Designing a minibinder against maltose O-acetyltransferase from Bacillota

Target sequence: MNSQIGYVFAKILSKIKREKHKETINRWFVKQGVELRKGETGWINICSNIAKNEPHLISIGNNTTIGGEVEFVTHDNSVSKVISGTSDLFGKIYIGENCFIGARSVILYGVTIADNVIVAAGSVVTKSIDESNVIVAGNPAKIVSTWERYAEKYKDYAWSLNEVTRKEMIRQTSDGVNLVKR

Starting binder: SDDFAFFGQFFTDVFYAELFLEEAEDLLEEMIANGAPIETDDPKELSISELRMFIRLFREYIEYLRRQAQ

Folding the sequences together gives this model.
């Protein structure tokens, strides 16, 4: 990889700022048809192509993070096996504000998720979640905790956004500092 | 081409390639607005002409990916 184009590519990567990158991803999904109700949201991991099928059925509130490899299932062809002459069920997926959708989660058609909900990694959300400030997990996903309990359990382990350099964080974690145990 | 071989190491999916193209085009607009140099002798500095060349070639590559997806 010694072409002139590779050298230019590296320089381009060095100039793209994180906030601009987030804005570009948000704008890209809006262009594909996803609704961002405040014109923006949080990080949408690009390994989660939520616009793949029926992006017009997806609505996301502000400051919501979508983890990697999340699947939004906006239709279901299985009805055609049961009801002669039919093809699909469709449903909107409505995600609230300030949510966190954990990696490899699946959200089914017709699900509404309230504001301030954490969906744990690997969950399958089959029914709407009407309660805010909760954590849901499992298949089918169920409420397993609250944001208050989560904060209390982990507040002394959480790393500050601005207080520790990456080099120092790596050094301290090698000594076992602030590592969560399950 | 050699350029397509390079792009193929990083971009095999039209979705991700189109997203990166948009980022590169946004950067170009920003650089023009900020008075960035059209050309430069500094090998670590990105110039407008370099970015334009990249964007042109990358658009050709995306067309190639679109044809492969059909």

No experimental measurements were used, so all structures and binding effects here are computational predictions.

1. The first mutant changed binder Asp26 to Gln, Pro43 to Ile and Leu57 to Tyr. In helix 2, Asp26 had hydrogen-bonded to target Thr24 and paired with target Arg27. The loop backbone at Pro43 had bonded to target Lys11, while Leu57 in helix 3 had grazed target Ile5. The mutant scored below the starting binder, which remained the working design. It had no reliable pose to reveal the cause.

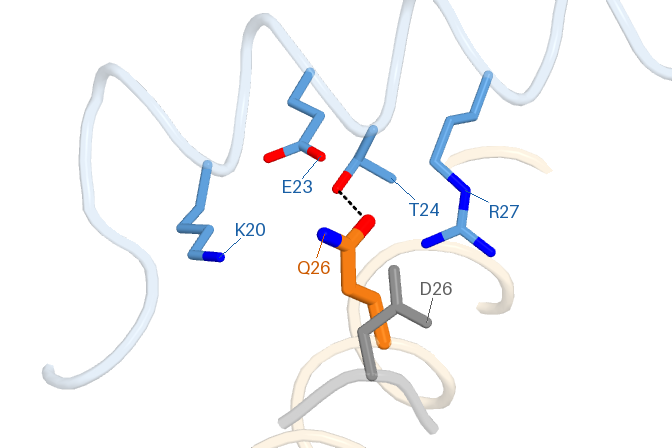
Asp26 to Gln near target Lys20, Thr24 and Arg27, with the old side chain gray, the new one orange and target residues blue. Here and below, any dashes link polar atoms that lie close in one sampled model; the description keeps to bonds found in a majority of the models.

2. Binder Phe6 to Trp and Phe10 to Val, in helix 1, accompanied Glu50 to Asp in helix 3. Both rings had touched target Phe9, with Phe6 also covering target Ile5 and Gly6. Glu50 had met target Val8 and formed a salt bridge with target Lys11. Predicted binding was essentially unchanged, and the working design stood. Trp6 additionally reached target Met1 and Asp50 kept the bridge, but Val10 made little contact and binder Tyr16 lost a hydrogen bond. Gains and losses may have cancelled.

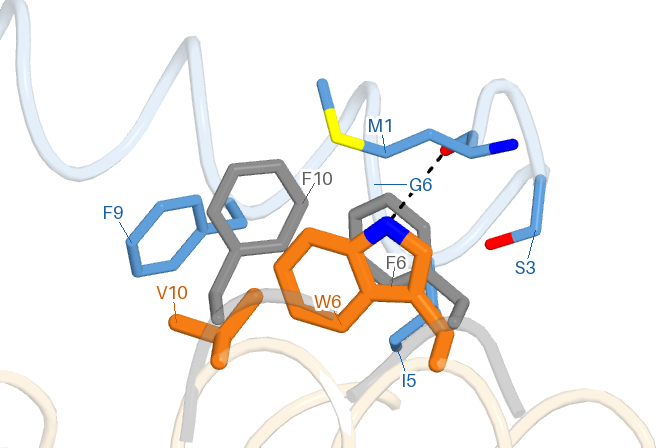
Phe6 to Trp and Phe10 to Val beside target Met1, Ile5, Gly6 and Phe9.

3. Binder Phe20 to Met replaced a helix 2 ring lying against target Phe9 and Leu13, and Glu50 to Phe replaced the partner of target Lys11. The pair scored far below the working design and could not be placed with confidence. Losing aromatic packing and a charge pair together was a plausible cause.

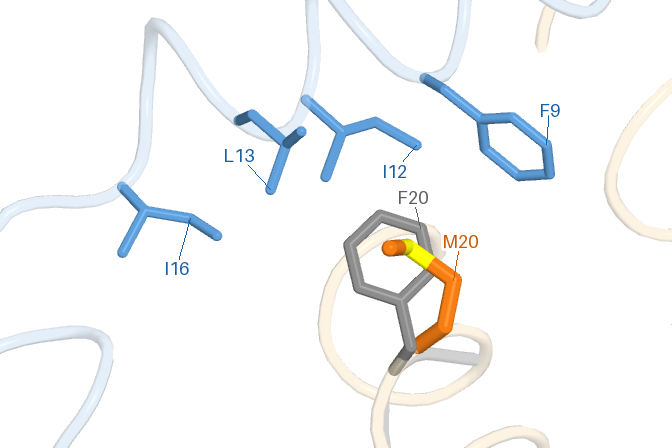
Phe20 to Met among target Phe9, Ile12, Leu13 and Ile16.

4. Binder Phe20 to Ile, Asp26 to Glu and Leu27 to Gln all lay in helix 2. The old residues had contacted target Phe9 and Leu13, Thr24 and Arg27, and Ile12 and Lys15, respectively. The combination was predicted to impair binding. Its pose was uncertain, but a smaller residue at 20 and a polar one at 27 may have covered the hydrophobic surface less well.

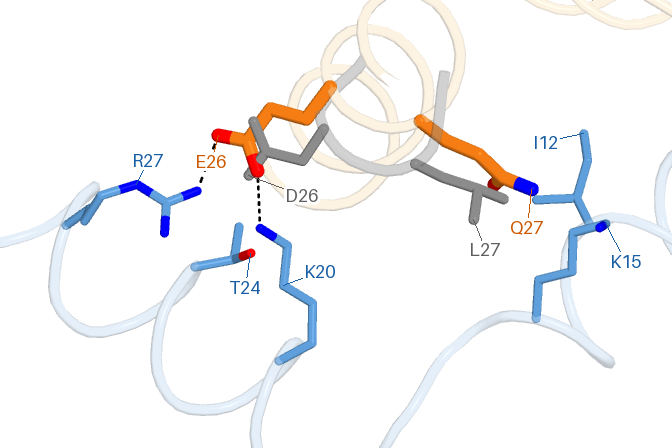
Asp26 to Glu and Leu27 to Gln near target Ile12, Lys15, Thr24 and Arg27.

5. Binder Glu18 to Leu altered a helix 2 contact with target Trp28, and Pro43 to Glu altered the loop residue bonded to target Lys11. The mutant scored about level with the working design and was not adopted. Both contacts survived, probably because leucine could also lie against an indole ring and the loop's bond used backbone atoms.

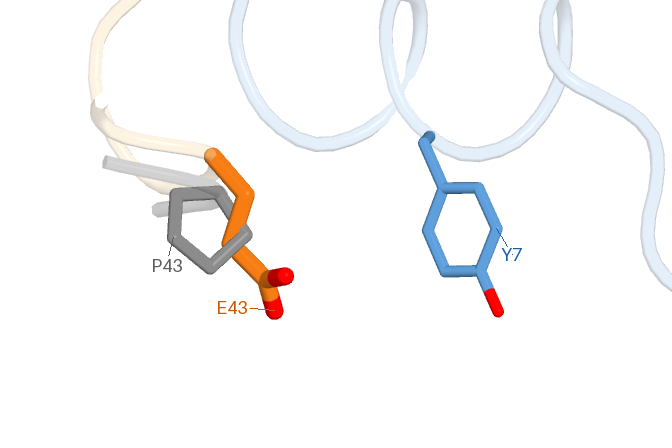
Pro43 to Glu beside target Tyr7.

6. Next came binder Phe6 to Glu, Tyr16 to Glu and Glu23 to Asp. Phe6 had covered target Ile5, Gly6 and Phe9. In helix 2, Tyr16 had bonded to the backbone of target Ile46, and Glu23 to target His21. This mutant scored below the working design, with no dependable pose. Burying charges in place of rings may have been costly, and aspartate may have fallen short of the histidine.

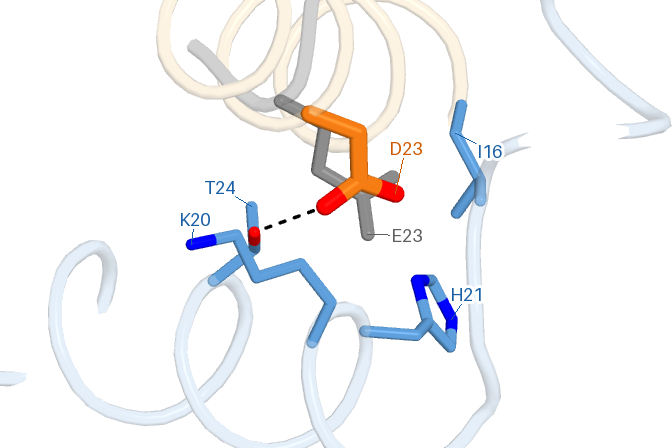
Glu23 to Asp near target Ile16, Lys20, His21 and Thr24.

7. Binder Glu18 to Arg, Glu22 to Pro and Asp26 to Val replaced acids along helix 2. Glu18 had touched target Trp28, Glu22 had paired with target Arg27 and Lys31, and Asp26 had also paired with that arginine. The prediction was for impaired binding, and the pose was unresolved. Less negative charge beside a basic patch could have contributed, as could a helix-disrupting proline.

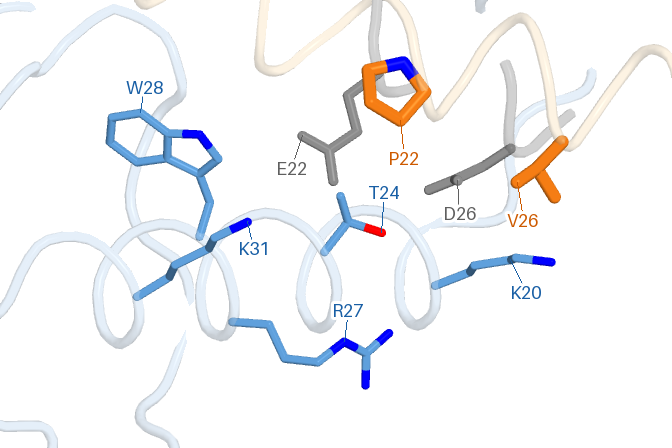
Glu22 to Pro and Asp26 to Val facing target Thr24, Arg27, Trp28 and Lys31.

8. Binder Asn34 to Glu, in helix 2, was paired with Phe54 to Met, in helix 3. Asn34 had made no lasting target contact, whereas Phe54 had nestled among target Ile5, Val8, Phe9 and Ile12. Predicted binding hardly moved, so the working design stayed. Met54 reached the same residues, suggesting that a long, flexible hydrophobic chain could stand in for the ring.

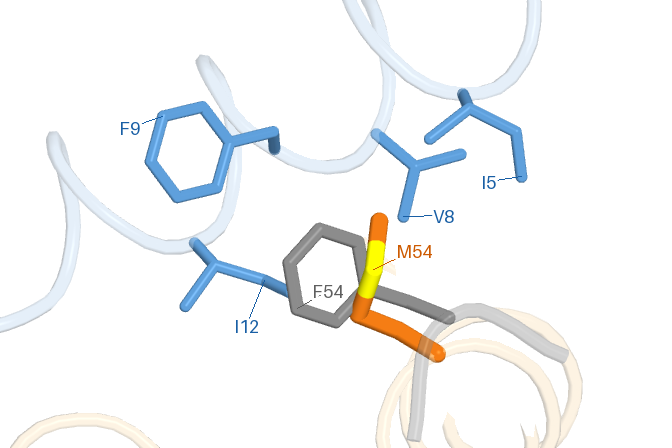
Phe54 to Met among target Ile5, Val8, Phe9 and Ile12.

9. Binder Glu22 to Arg and Glu50 to Lys reversed the charges paired with target Arg27 and Lys31, and with target Lys11, respectively. The mutant scored below the working design. No trustworthy pose emerged, but repulsion between positive charges was a likely reason.

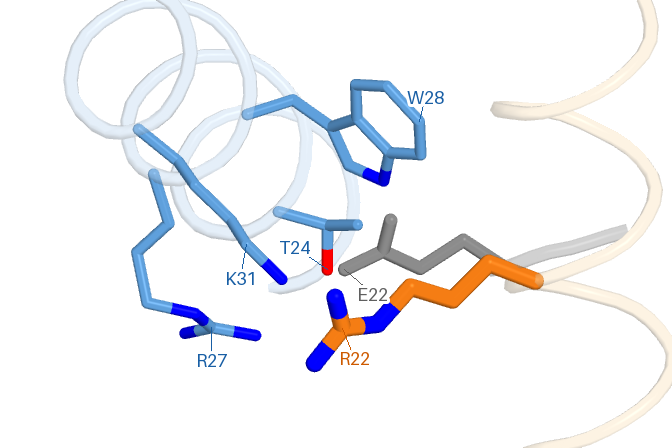
Glu22 to Arg near target Thr24, Arg27, Trp28 and Lys31.

10. This mutant combined binder Phe11 to His, Pro43 to Phe and Glu50 to Tyr. The loop residue Phe11 had rested on target Phe9, and the other two had engaged target Lys11. Together they were predicted to impair binding severely, leaving the pose in doubt. Every mutant so far without an acid at 50 had lost ground, although none isolated that change.

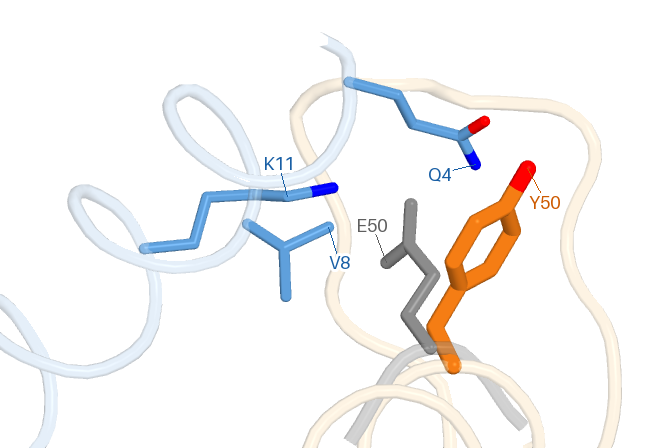
Glu50 to Tyr near target Gln4, Val8 and Lys11, with the mutant laid onto the earlier design's pose.

11. Binder Phe6 to Tyr and Phe10 to Met altered contacts with target Phe9, while Leu46 to Tyr replaced a loop residue tucked against target Lys11, Ile12 and Lys15. The result scored far below the working design and gave no credible pose. Tyrosine may have been too bulky at 46, or its hydroxyl poorly accommodated at 6.

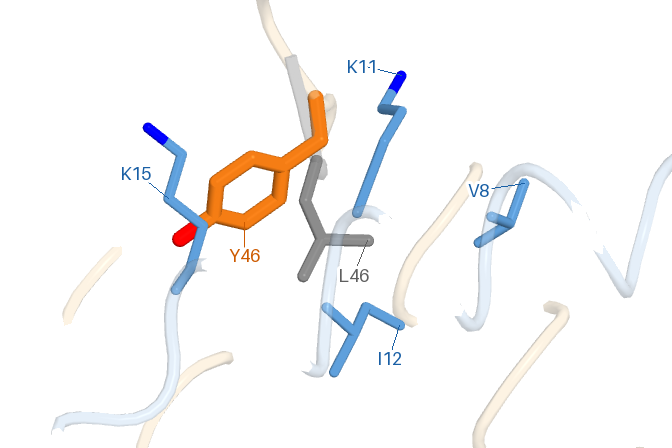
Leu46 to Tyr beside target Val8, Lys11, Ile12 and Lys15.

12. Binder Gln9 to Arg and Phe10 to Tyr, in helix 1, came with Lys44 to Gly in a loop. Gln9 had lacked a stable contact, Phe10 had touched target Phe9, and Lys44 had brushed target Lys11. The mutant scored above the working design and replaced it. Tyr10 kept the ring contact, reached target Cys47 and hydrogen-bonded to target Glu69, while Arg9 and Gly44 added no contacts. Binder Tyr16 took over target Trp28 and Phe29 from binder Phe15. The new hydroxyl may have helped, but its effect was not isolated.

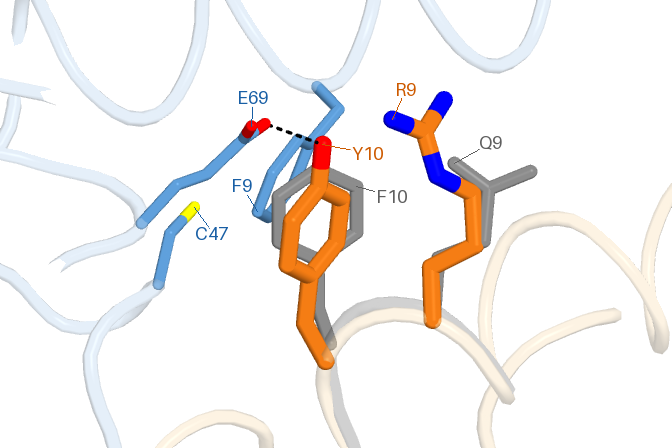
Phe10 to Tyr and Gln9 to Arg near target Phe9, Cys47 and Glu69, with the old binder laid onto the new pose.

13. Binder Tyr16 to Ser, Glu23 to Trp and Leu46 to Ala followed. Tyr16 had contacted target Ile25, Trp28, Phe29, Ile46 and Asn49, Glu23 had bonded to target His21, and Leu46 had covered target Lys11, Ile12 and Lys15. The set was predicted to impair binding greatly. With the pose uncertain, a reasonable inference was that the smaller residues left gaps and tryptophan could not replace the acid.

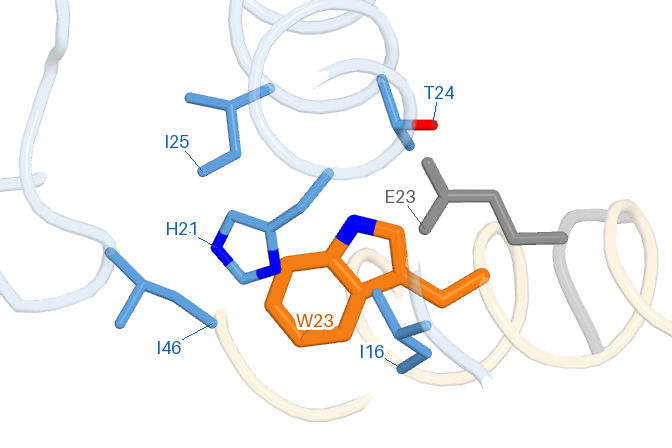
Glu23 to Trp near target Ile16, His21, Thr24, Ile25 and Ile46.

14. Binder Thr12 to Ser changed a loop residue without a persistent contact, and Phe15 to Asp changed a helix 2 residue that now only skimmed target Trp28. The pair was predicted to improve binding and became the working design. Neither residue gained a contact, although the backbone of binder Pro43 acquired a hydrogen bond to target Tyr7. The contacts did not clearly explain the gain; trading an underused ring for an acid may have suited this basic target surface.

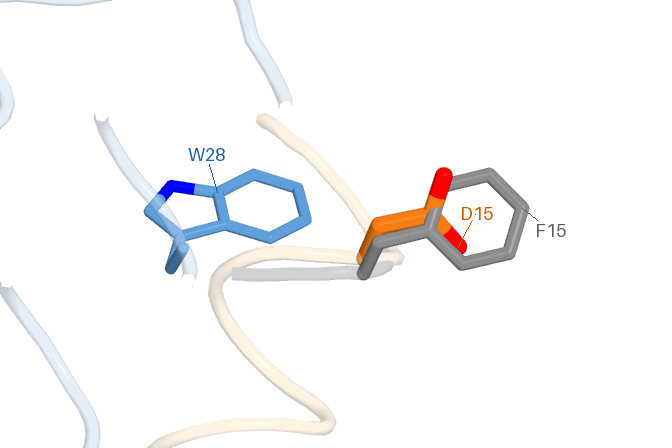
Phe15 to Asp beside target Trp28.

15. Binder Leu27 to Met, Leu46 to Ala and Phe54 to Leu involved residues that had all touched target Ile12, with Phe54 also covering target Ile5, Val8 and Phe9. The mutant scored far below the working design. Met27 added target Ile16, but Ala46 made only faint contact, Leu54 lost target Val8 and Phe9, and binder Pro43 lost its bond to target Lys11. The interface was probably underfilled, with leucine lacking the reach methionine had shown at 54.

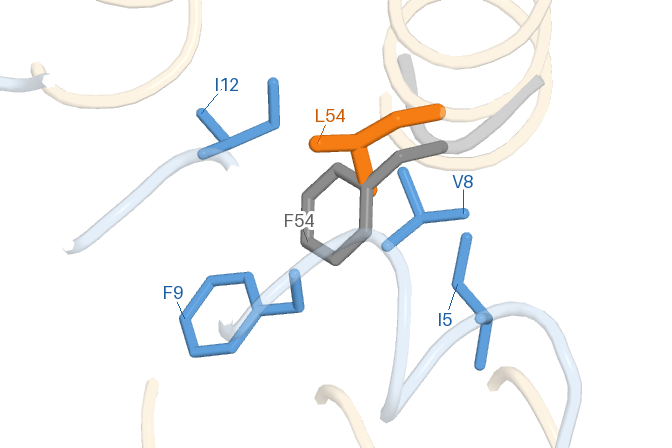
Phe54 to Leu among target Ile5, Val8, Phe9 and Ile12.

16. Binder Glu23 to Arg replaced the hydrogen-bond partner of target His21, and Asp26 to Glu lengthened an acid now paired with target Lys20. These were predicted to impair binding sharply. Arg23 touched target Thr24 instead of the histidine, and Glu26 no longer formed the salt bridge. Losing these polar links while adding positive charge probably accounted for the drop.

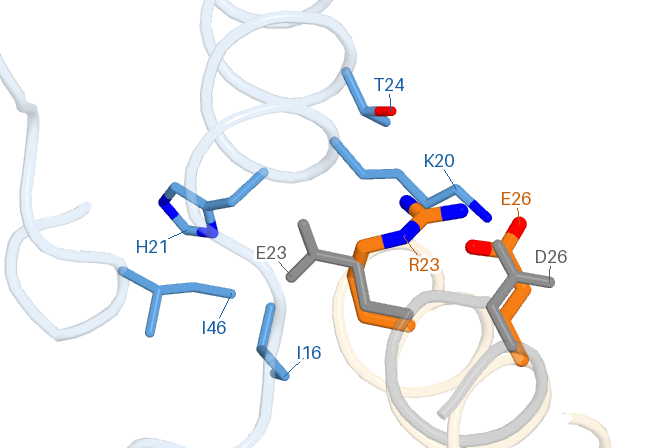
Glu23 to Arg and Asp26 to Glu near target Lys20, His21 and Thr24.

17. Binder Phe7 to Trp, in helix 1, joined Asp15 to Leu and the loop substitution Glu45 to Tyr. Phe7 had touched target Ile5, Asp15 had grazed target Trp28, and the Glu45 backbone had bonded to target Lys11. This mutant scored far below the working design. Trp7 and Tyr45 preserved their contacts and Leu15 met target Lys31, so the contacts offered little explanation. Removing acids near target lysines may have mattered.

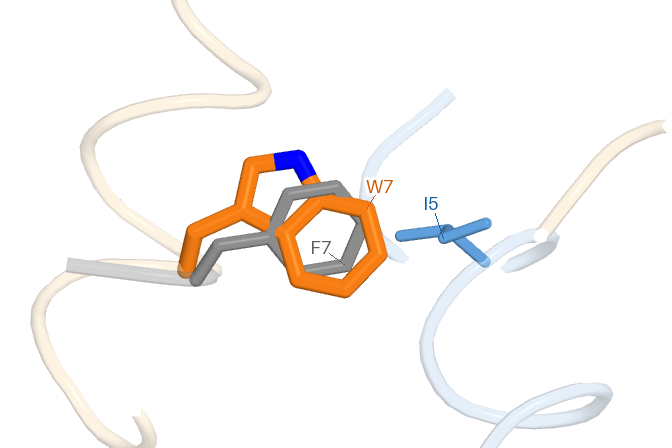
Phe7 to Trp beside target Ile5.

18. Binder Leu19 to Gly, Ala24 to Leu and Asp26 to Ser all lay in helix 2. Leu19 had leaned on target Thr24 and Trp28, Ala24 had held no consistent contact, and Asp26 had paired with target Lys20. The mutant scored above the working design and was carried forward. Leu24 reached target Ile12, while Gly19 and Ser26 made little contact. Binder Ser12 gained hydrogen bonds to target Asn49 and the Ala51 backbone, and binder Asp13 to target Trp28, though binder Tyr10 lost its bond to target Glu69. Added packing and room for the helix to settle may have outweighed the lost salt bridge.

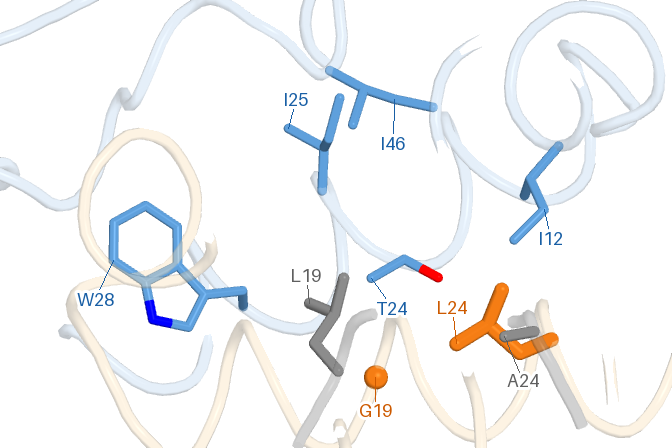
Leu19 to Gly and Ala24 to Leu near target Ile12, Thr24, Ile25, Trp28 and Ile46.

The best design combined the substitutions of mutants 12, 14 and 18. It scored far above the start and had a confidently predicted interface.

Final binder: SDDFAFFGRYFSDVDYAEGFLEELESLLEEMIANGAPIETDDPGELSISELRMFIRLFREYIEYLRRQAQ

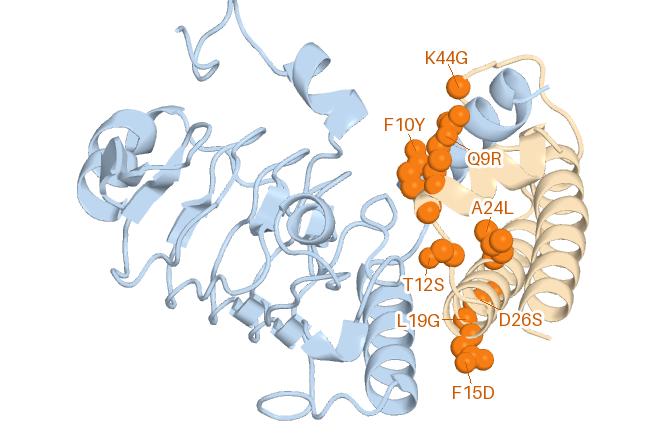
The final complex, with the target pale blue, the binder pale orange and side chains differing from the start shown as orange spheres.

The predictions favored thorough hydrophobic coverage of target Ile5, Val8, Phe9 and Ile12. The binder supplied this with aromatics at 6, 7, 10, 11 and 20, leucines at 24, 46 and 51, and phenylalanine at 54, where methionine was tolerated. Binder Tyr16 lay against target His21 and Trp28.

Around this core, the predictions favored acids: binder Glu50 or Asp50 for target Lys11, Glu22 for target Arg27, Asp15 for target Lys31, and Glu23 for hydrogen bonds to target His21 and Thr24. Binder Ser12, Asp13 and the loop backbone at 43 and 45 added further hydrogen bonds. Small residues were acceptable at binder positions 19 and 26.

Because substitutions came in groups, individual preferences remained inferences. The predictions argued against positive charge at binder positions 22, 23 and 50, aromatics at 50, shrinking or enlarging Leu46, and swapping the rings at 6 and 16 for small or charged side chains.